# Editing a nanobody against single-stranded DNA-binding protein

The target was single-stranded DNA-binding protein from Gammaproteobacteria.

Target sequence: MAGINKVIIVGRLGNDPELRTMPNGDSVAKISVATSTEWTDKVSGDKKQATEWHSIIAFRNLADIIGKYLKKGSQVYVEGKLRTRKWQAQDGTDRWTTEIIATG

Starting nanobody, numbered sequentially along the chain: QVQLAETGGGLVQPGGARTLSCAASESISDLYVMGWYRQAPGKPRELVAEIDILGNKKYGDSLKGRFTISRDNAANTVNLQMNNLAPEDTALYYCNALLWGGDDFPDYWGQGTQVTVSS

Predicted structure:
């Protein structure tokens, strides 16, 4: 079934970008971006908060921009595609990691 | 750990064509970038072609138009179609893969497959 795979995130970096260089000299960057939701608990009246962390991978020009302009705490707007990869934990159970591959 | 195996090398006449294949021990859909590099004796290793996880392709400057990189997800290979080969294309061709693993960003390389273009 065809569908749309588009992610739009506005959030803040939890750490400075991780930068690496490909063998051809192009850049790769990884950032961890937090988005938060707040609400008031109906029972207690307390303010509650949930934070979701997004792992974002960027290549080439986008990676250069990330490395040049972003640091821990920076607010960022990211468009990308979700990718989920499977890996096996030490106890033999299947685990899944979801990442955003930045397109802009 | 990703293991890469190249096939398809050998002796080719000038003007000929050849397809190199790189098989990976992990699903190629999980690898951020896969590509082909080559190294002729006495020369630095150079990019031939690469394809990223989004499908974007990049080719070496001197190779435009003659070489095509593609993924074959069913075979779990990344293939390099080489056309109109010339003696200057003689080199050891290496498959390369990149995967970001936590704090590590290891480069994975195959052992290489020789392509020799001789008149």
């Amino acid at each position: 079934m065809a569908g749309i795979n588009k992610v739009i995130i506005v959030g803040r970096l939890g750490n400075d970008p991780e930068l690496r260089t490909m063998p051809n000299g192009d850049s790769v960057a990884k950032i961890s971006v937090a988005t938060s939701t707040e609400w008031t608990d109906k029972v207690s009246g307390d303010k509650k908060q949930a934070t979701e962390w997004h792992s974002i991978i960027a290549f080439r020009n986008l990676a250069d921009i990330i490395g040049k302009y972003l640091k821990k705490g920076s607010q960022v707007y990211v468009e990308g595609k979700l990718r989920t990869r499977k890996w096996q934990a030490q106890d033999g159970t299947d685990r899944w990691t979801t990442e955003i591959i930045a397109t802009g | 750990q990703v293991q890469l195996a190249e096939t398809g090398g050998g002796l080719v006449q000038p003007g000929g064509a050849r397809t190199l294949s790189c098989a990976a021990s992990e699903s190629i859909s999980d690898l951020y970038v896969m590509g082909w590099y080559r190294q002729a004796p006495g020369k630095p290793r150079e990019l031939v072609a690469e394809i990223d996880i989004l499908g974007n392709k990049k080719y070496g400057d001197s190779l435009k138009g003659r070489f095509t990189i593609s993924r074959d997800n069913a075979a779990n290979t990344v293939n390099l179609q080489m056309n109109n080969l010339a003696p200057e294309d003689t080199a050891l061709y290496y498959c390369n893969a990149l995967l970001w693993g936590g704090d590590d960003f290891p480069d994975y390389w195959g052992q290489g497959t020789q392509v020799t273009v001789s008149s």

All structures and binding outcomes here were computed, and none was tested by experiment.

## Variant 1: N56->R

The binder's N56, in CDR2, only grazed target R60. Predicted binding after N56->R was about the same, and the starting sequence remained the working design. The arginine put a positive charge near the target's positive R60, and binder I53 lost contact with target F59, apparently at little net cost.

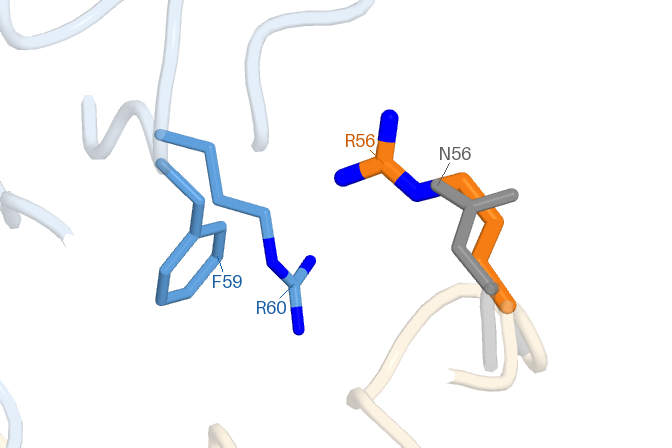
N56->R near target F59 and R60, with the old side chain gray, the new one orange and target residues blue. In every panel, a dashed line is a polar contact in that particular model; the text goes by what most predictions agree on, which may be fewer bonds.

## Variant 2: V33->W + W100->V

In CDR1, V33 rested on target M22 and F59, while W100 in CDR3 lay across target E18, R20, V28, A29 and K30. With both edits, the binder was predicted to hold the target far less firmly, and they were dropped. No reliable pose emerged. Crowding at 33 or loss of the broad ring at 100 could each have been responsible.

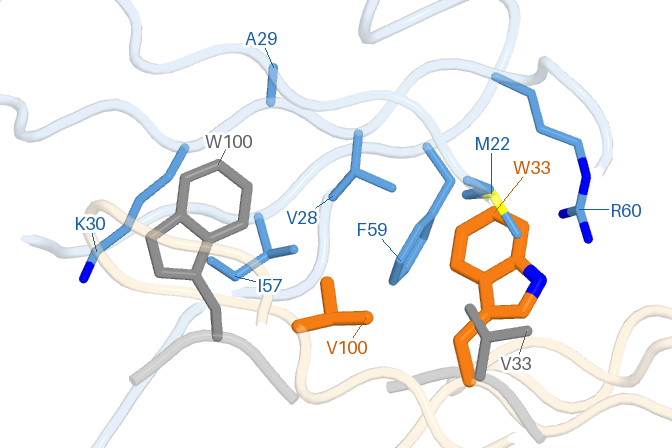
V33->W + W100->V laid onto the earlier design's pose, with target M22, V28, A29, K30, I57, F59 and R60.

## Variant 3: L98->S + F105->L

Both positions were in CDR3, L98 against target M22 and P23, and F105 against target R20 and V28. Introduced into the working design, the pair produced a large loss in predicted binding and was discarded. The binder's placement became uncertain. Both edits removed nonpolar surface, a plausible cause, though their shares could not be separated.

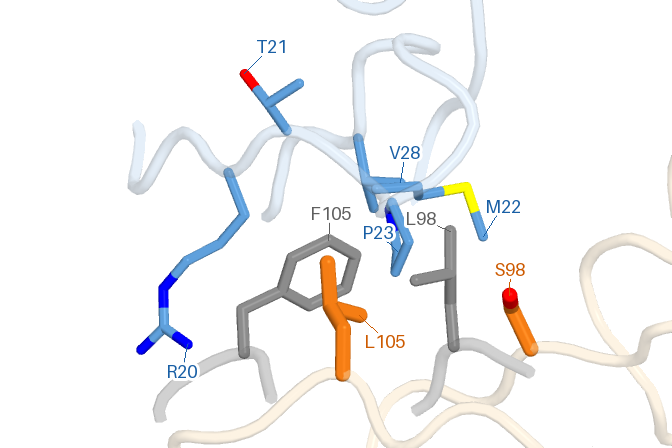
L98->S + F105->L with target R20, T21, M22, P23 and V28.

## Variant 4: V33->W + L54->V

Binder V33 touched target M22 and F59, and L54 in CDR2 touched target I101 and T103. The computed outcome, relative to the working design, was a large loss, so neither edit was kept. The complex could not be modeled with confidence. A second loss involving tryptophan at 33 suggested limited room there, but that edit was never tried alone.

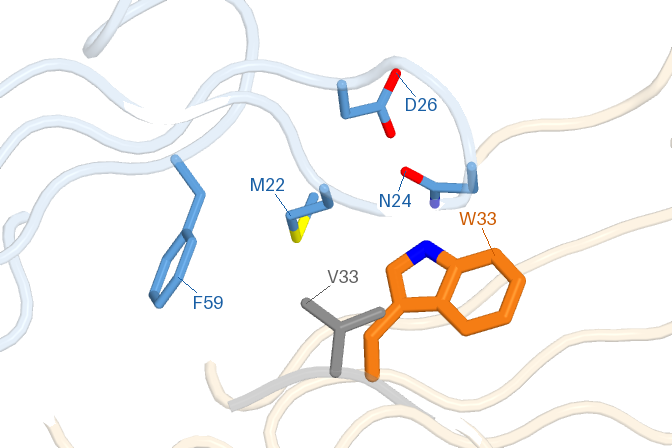
V33->W with target M22, N24, D26 and F59.

## Variant 5: F105->Y

This edit added a hydroxyl to the CDR3 ring that lay on target R20 and V28. Bearing F105->Y, the binder was expected to bind less strongly, and phenylalanine stayed. No dependable pose showed why, although burying a hydroxyl without a hydrogen-bond partner may have been costly.

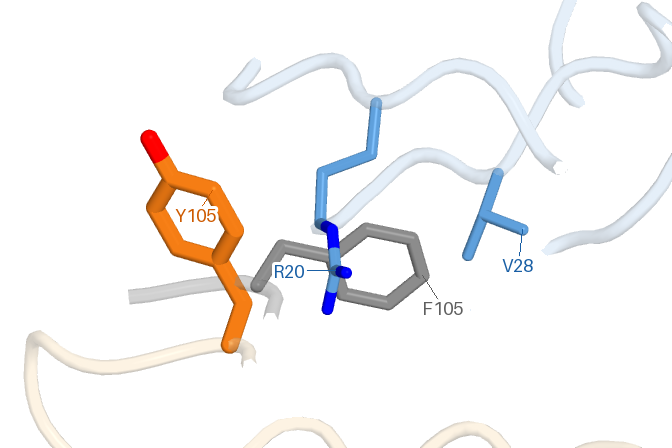
F105->Y with target R20 and V28.

## Variant 6: G102->H

G102, in CDR3, made only marginal contact with target K30. Basically, G102->H left predicted binding about as it was, and it was not adopted. The histidine reached target W87, while binder L98 lost contact with target P23. The new contact may simply have offset the lost one.

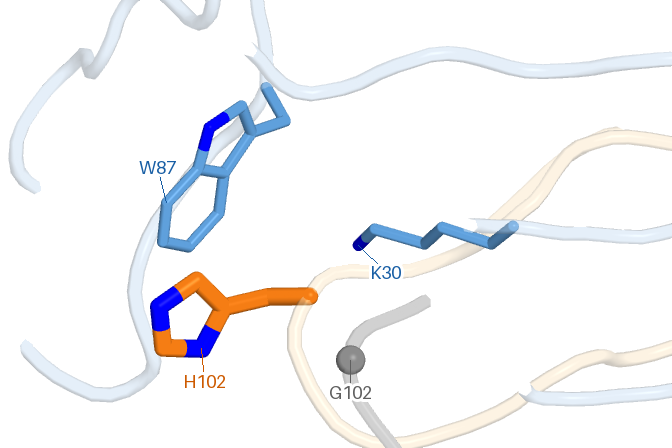
G102->H with target K30 and W87.

## Variant 7: L54->N

The binder's L54 sat against I101 and T103 on a target strand. Modeled binding after L54->N was far weaker, and the edit was rejected. The new contacts could not be established. Asparagine is near leucine in size but polar, so it probably made a poor partner for the hydrocarbon side chain of target I101.

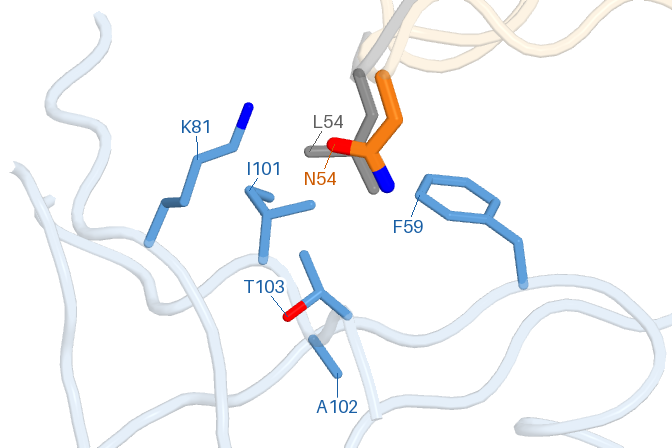
L54->N with target F59, K81, I101, A102 and T103.

## Variant 8: L54->G

Here the same CDR2 leucine, which touched target I101 and T103, became glycine. With L54->G, the binder was predicted to hold the target much less firmly, so leucine stayed. Again there was no trustworthy pose. Glycine may have loosened the loop, but lost hydrophobic contact would account for both this result and the asparagine one.

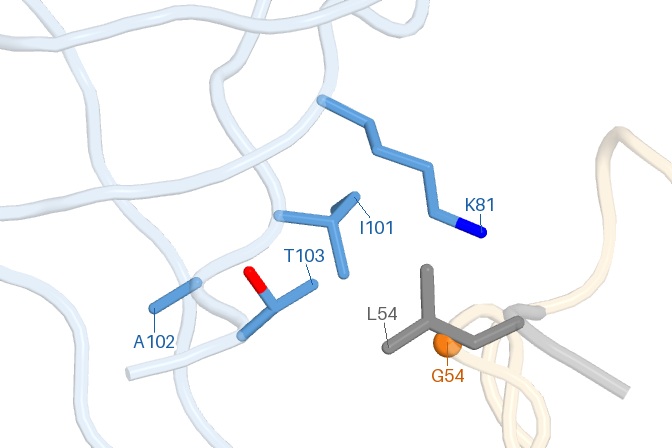
L54->G with target K81, I101, A102 and T103.

## Variant 9: W100->N + F105->V

These two CDR3 rings shared target R20 and V28, and W100 also covered target E18, A29 and K30. In the working design, the edits produced a large computed loss and were set aside. The model found no convincing placement. The rings probably supplied important coverage of these strands, though neither edit was isolated.

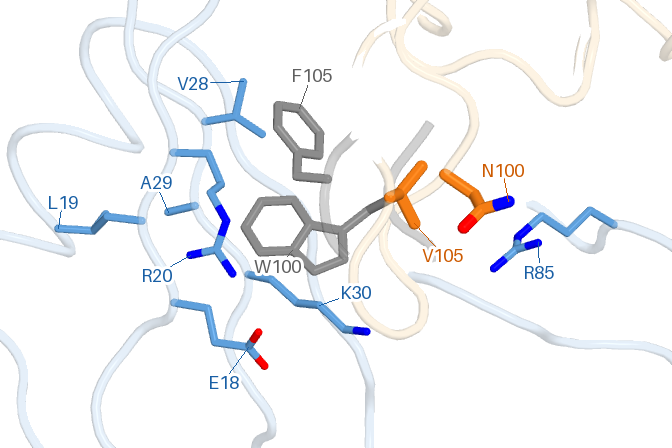
W100->N + F105->V laid onto the earlier design's pose, with target E18, L19, R20, V28, A29, K30 and R85.

## Variant 10: L98->Y

Binder L98 nestled against target M22 and P23. The predicted outcome for L98->Y, compared with the working design, was a large loss, and leucine was retained. The bound arrangement was unresolved. A longer, rigid side chain with a polar tip may have fitted this nonpolar patch badly.

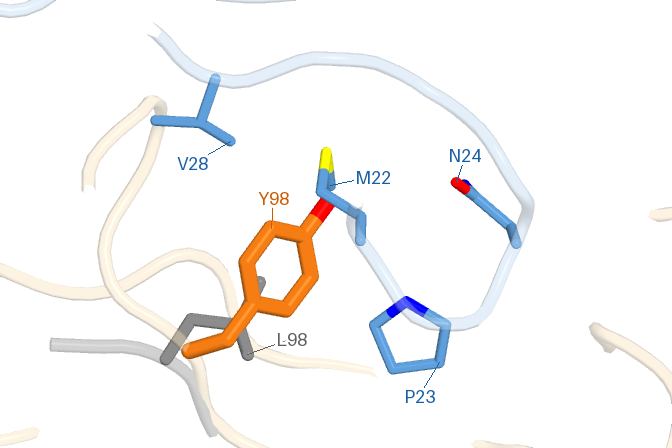
L98->Y laid onto the earlier design's pose, with target M22, P23, N24 and V28.

## Variant 11: F105->L + D107->Y

In CDR3, F105 contacted target R20 and V28, whereas D107 just brushed target P23. Bearing both edits, the binder bound with about the same predicted strength, and the working design stood.

L105 made no consistent target contact, and binder L98 came away from target M22 and P23. However, Y107 lay against target T21, M22 and P23 and hydrogen-bonded to the backbone of the first two, which plausibly compensated.

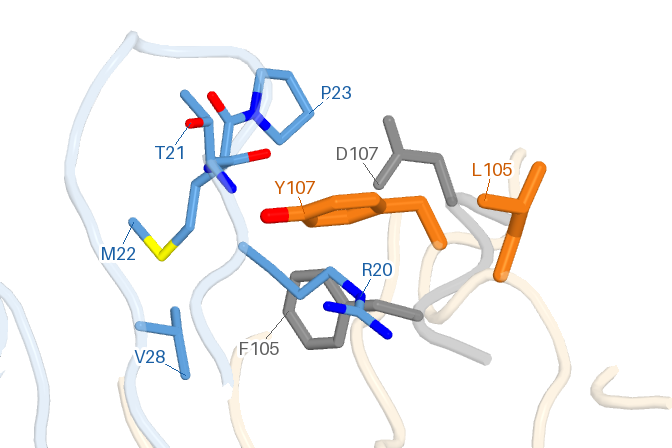
F105->L + D107->Y with target R20, T21, M22, P23 and V28.

## Variant 12: D30->Y + E50->V

D30, in CDR1, formed a salt bridge with target R83 and leaned on target R85. E50, in CDR2, paired with target R60 and hydrogen-bonded to target N24, despite the target's similarly charged D26 nearby. What these edits did was reduce predicted binding, and they were dropped. The pose was uncertain, but removing two carboxylates that faced arginines probably sacrificed useful attraction.

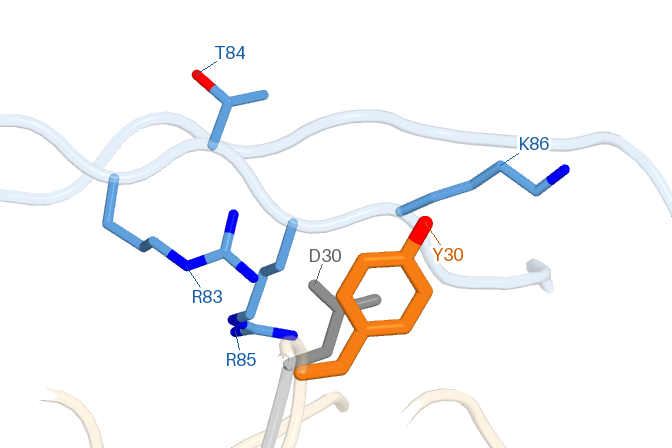
D30->Y with target R83, T84, R85 and K86.

## Variant 13: L98->R

This edit replaced the CDR3 leucine touching target M22 and P23 with a long, charged residue. Computed binding after L98->R was far weaker, and the edit was discarded. No contacts could be assigned reliably. As with tyrosine, the site seemed to prefer something compact and nonpolar.

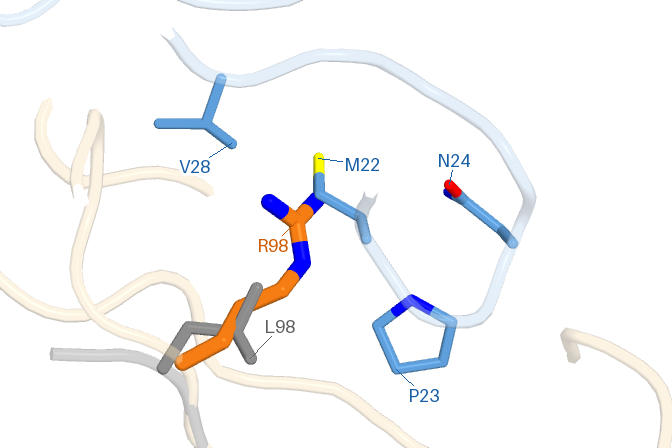
L98->R laid onto the earlier design's pose, with target M22, P23, N24 and V28.

## Variant 14: D52->E + I53->V

In CDR2, D52 formed a salt bridge with target R60, and I53 touched target F59 and I101. With both edits, the binder was predicted to hold the target more firmly, and this became the working design.

E52 kept the salt bridge and added contact with target F59, while V53 now met target R83 and I101. Binder K58 also settled against target R60. Meanwhile, binder D30 lost its bridge to target R83, and binder L54 left target T103. Glutamate's extra methylene may have let it combine charge pairing with packing, but the gain belonged to the pair.

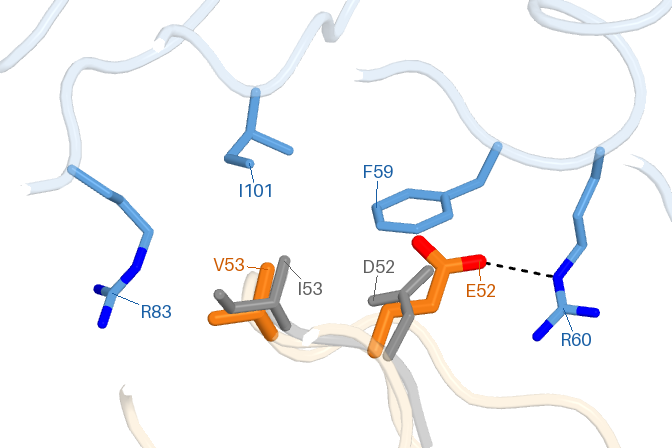
D52->E + I53->V with target F59, R60, R83 and I101.

## Variant 15: L54->Q

Binder L54 now lay against target K81, R83 and I101. Introduced into the new working design, L54->Q produced a loss in modeled binding and was not kept. The glutamine touched target F59 in place of those partners. Like the asparagine and glycine results, this suggested a need for nonpolar bulk beside target I101.

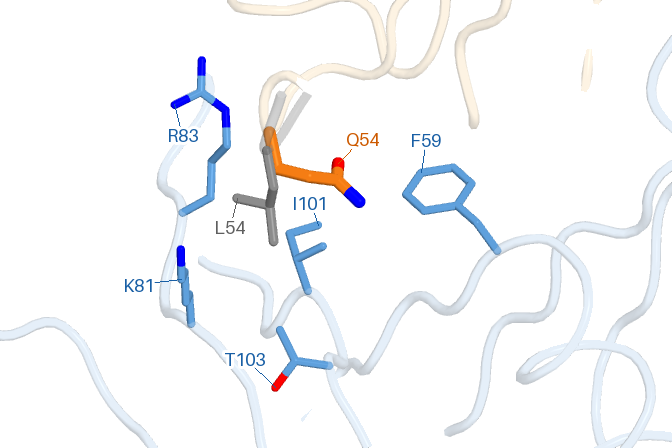
L54->Q with target F59, K81, R83, I101 and T103.

## Variant 16: D30->G + L98->W

Binder D30 still rested on target R85, and binder L98 on target M22 and P23. Against the working design, the predicted outcome was a loss, and both edits were dropped.

G30 scarcely reached target R85. W98 contacted target R20, M22 and V28 but not P23, and binder F105 lost its contact with V28. The large ring may have competed with that neighbor, although the glycine could also have contributed.

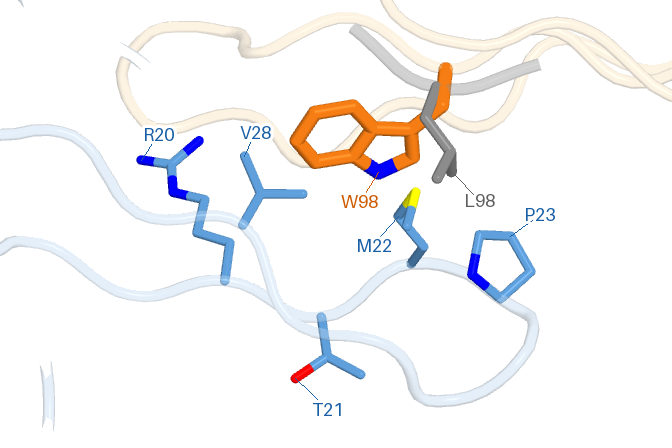
L98->W with target R20, T21, M22, P23 and V28.

## Variant 17: Y32->H

Y32, in CDR1, touched target I57, F59 and E99 and hydrogen-bonded to the last. Bearing Y32->H, the binder was expected to bind more strongly, and the edit joined the working design.

Histidine gave up target I57 but kept the other contacts, including the hydrogen bond. Elsewhere, binder V53 gained contact with target F59, and the backbone of binder G102 hydrogen-bonded to target K30. The smaller ring perhaps let the neighboring loops seat better.

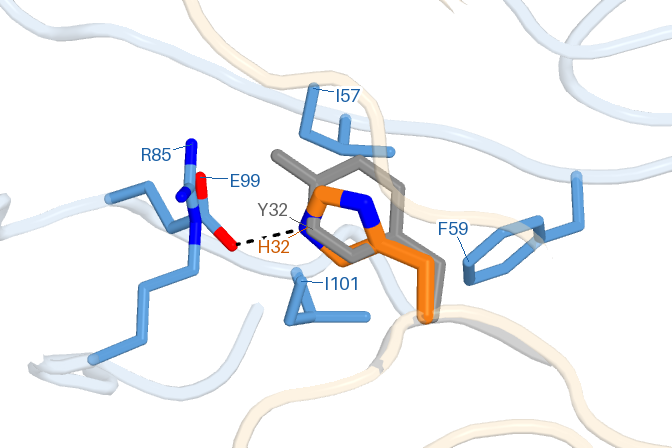
Y32->H with target I57, F59, R85, E99 and I101.

## Variant 18: G101->L + D107->S

Both CDR3 residues were peripheral, G101 skimming target R85 and D107 skimming target P23. What the pair did was boost predicted binding, and both edits were carried forward. L101 and S107 touched those same residues just as lightly, so the contacts did not explain the gain.

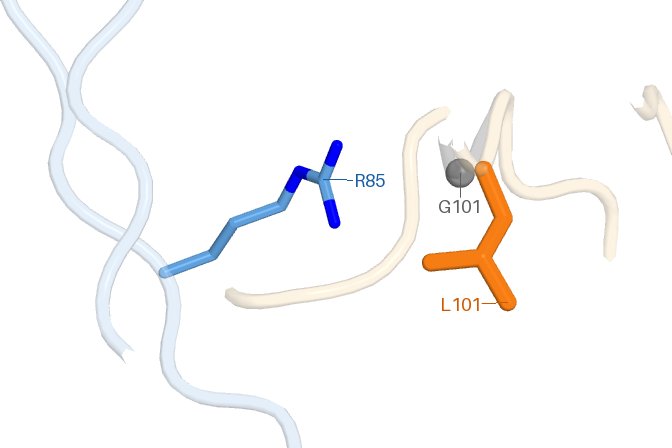
G101->L with target R85.

## The final design

The best design was variant 18, carrying Y32->H + D52->E + I53->V + G101->L + D107->S. Its predicted binding was far better than that of the starting nanobody, and its interface was modeled with moderate confidence.

Final sequence: QVQLAETGGGLVQPGGARTLSCAASESISDLHVMGWYRQAPGKPRELVAEIEVLGNKKYGDSLKGRFTISRDNAANTVNLQMNNLAPEDTALYYCNALLWLGDDFPSYWGQGTQVTVSS

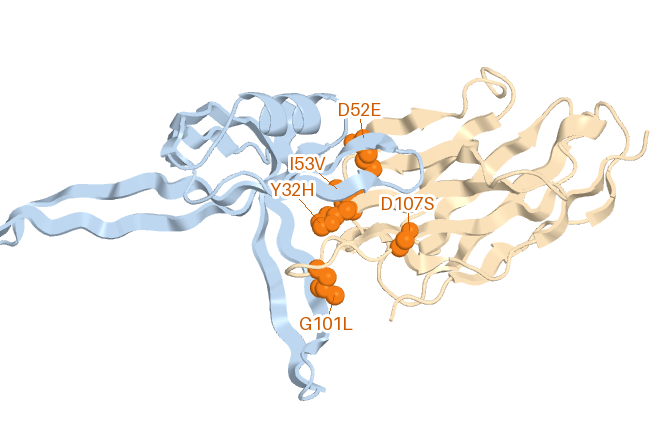
The whole final complex, with the target pale blue, the binder pale orange and side chains that differ from the start as orange spheres.

## What this target wants from a binder

The predictions favored nonpolar side chains of suitable size against the target's strands. The clearest cases were binder L54, beside target K81 and I101, and binder L98, on target M22 and P23. The binder's aromatic W100 and F105 covered the surface around target R20 and V28. W100 was only replaced in paired edits, and leucine at 105 was tolerated only alongside tyrosine at 107.

Around target F59, the predictions favored modest changes in the binder: histidine at 32, hydrogen-bonded to target E99, and glutamate at 52 together with valine at 53, while V33 stayed small. Acidic side chains at binder positions 50 and 52 paired with target R60, and binder K58 paired with target D26. Framework residues Y37, L47 and W109 covered the target's P23 and N24 but were never varied. Leucine at 101 with serine at 107 was also favored, for unclear reasons.

The predictions argued against glycine or polar amides at binder position 54, aromatic residues or arginine at 98, and tyrosine at 105. They also disfavored combinations that put tryptophan at 33, shrank W100, shrank L98 and F105 together, or removed the acids at both 30 and 50.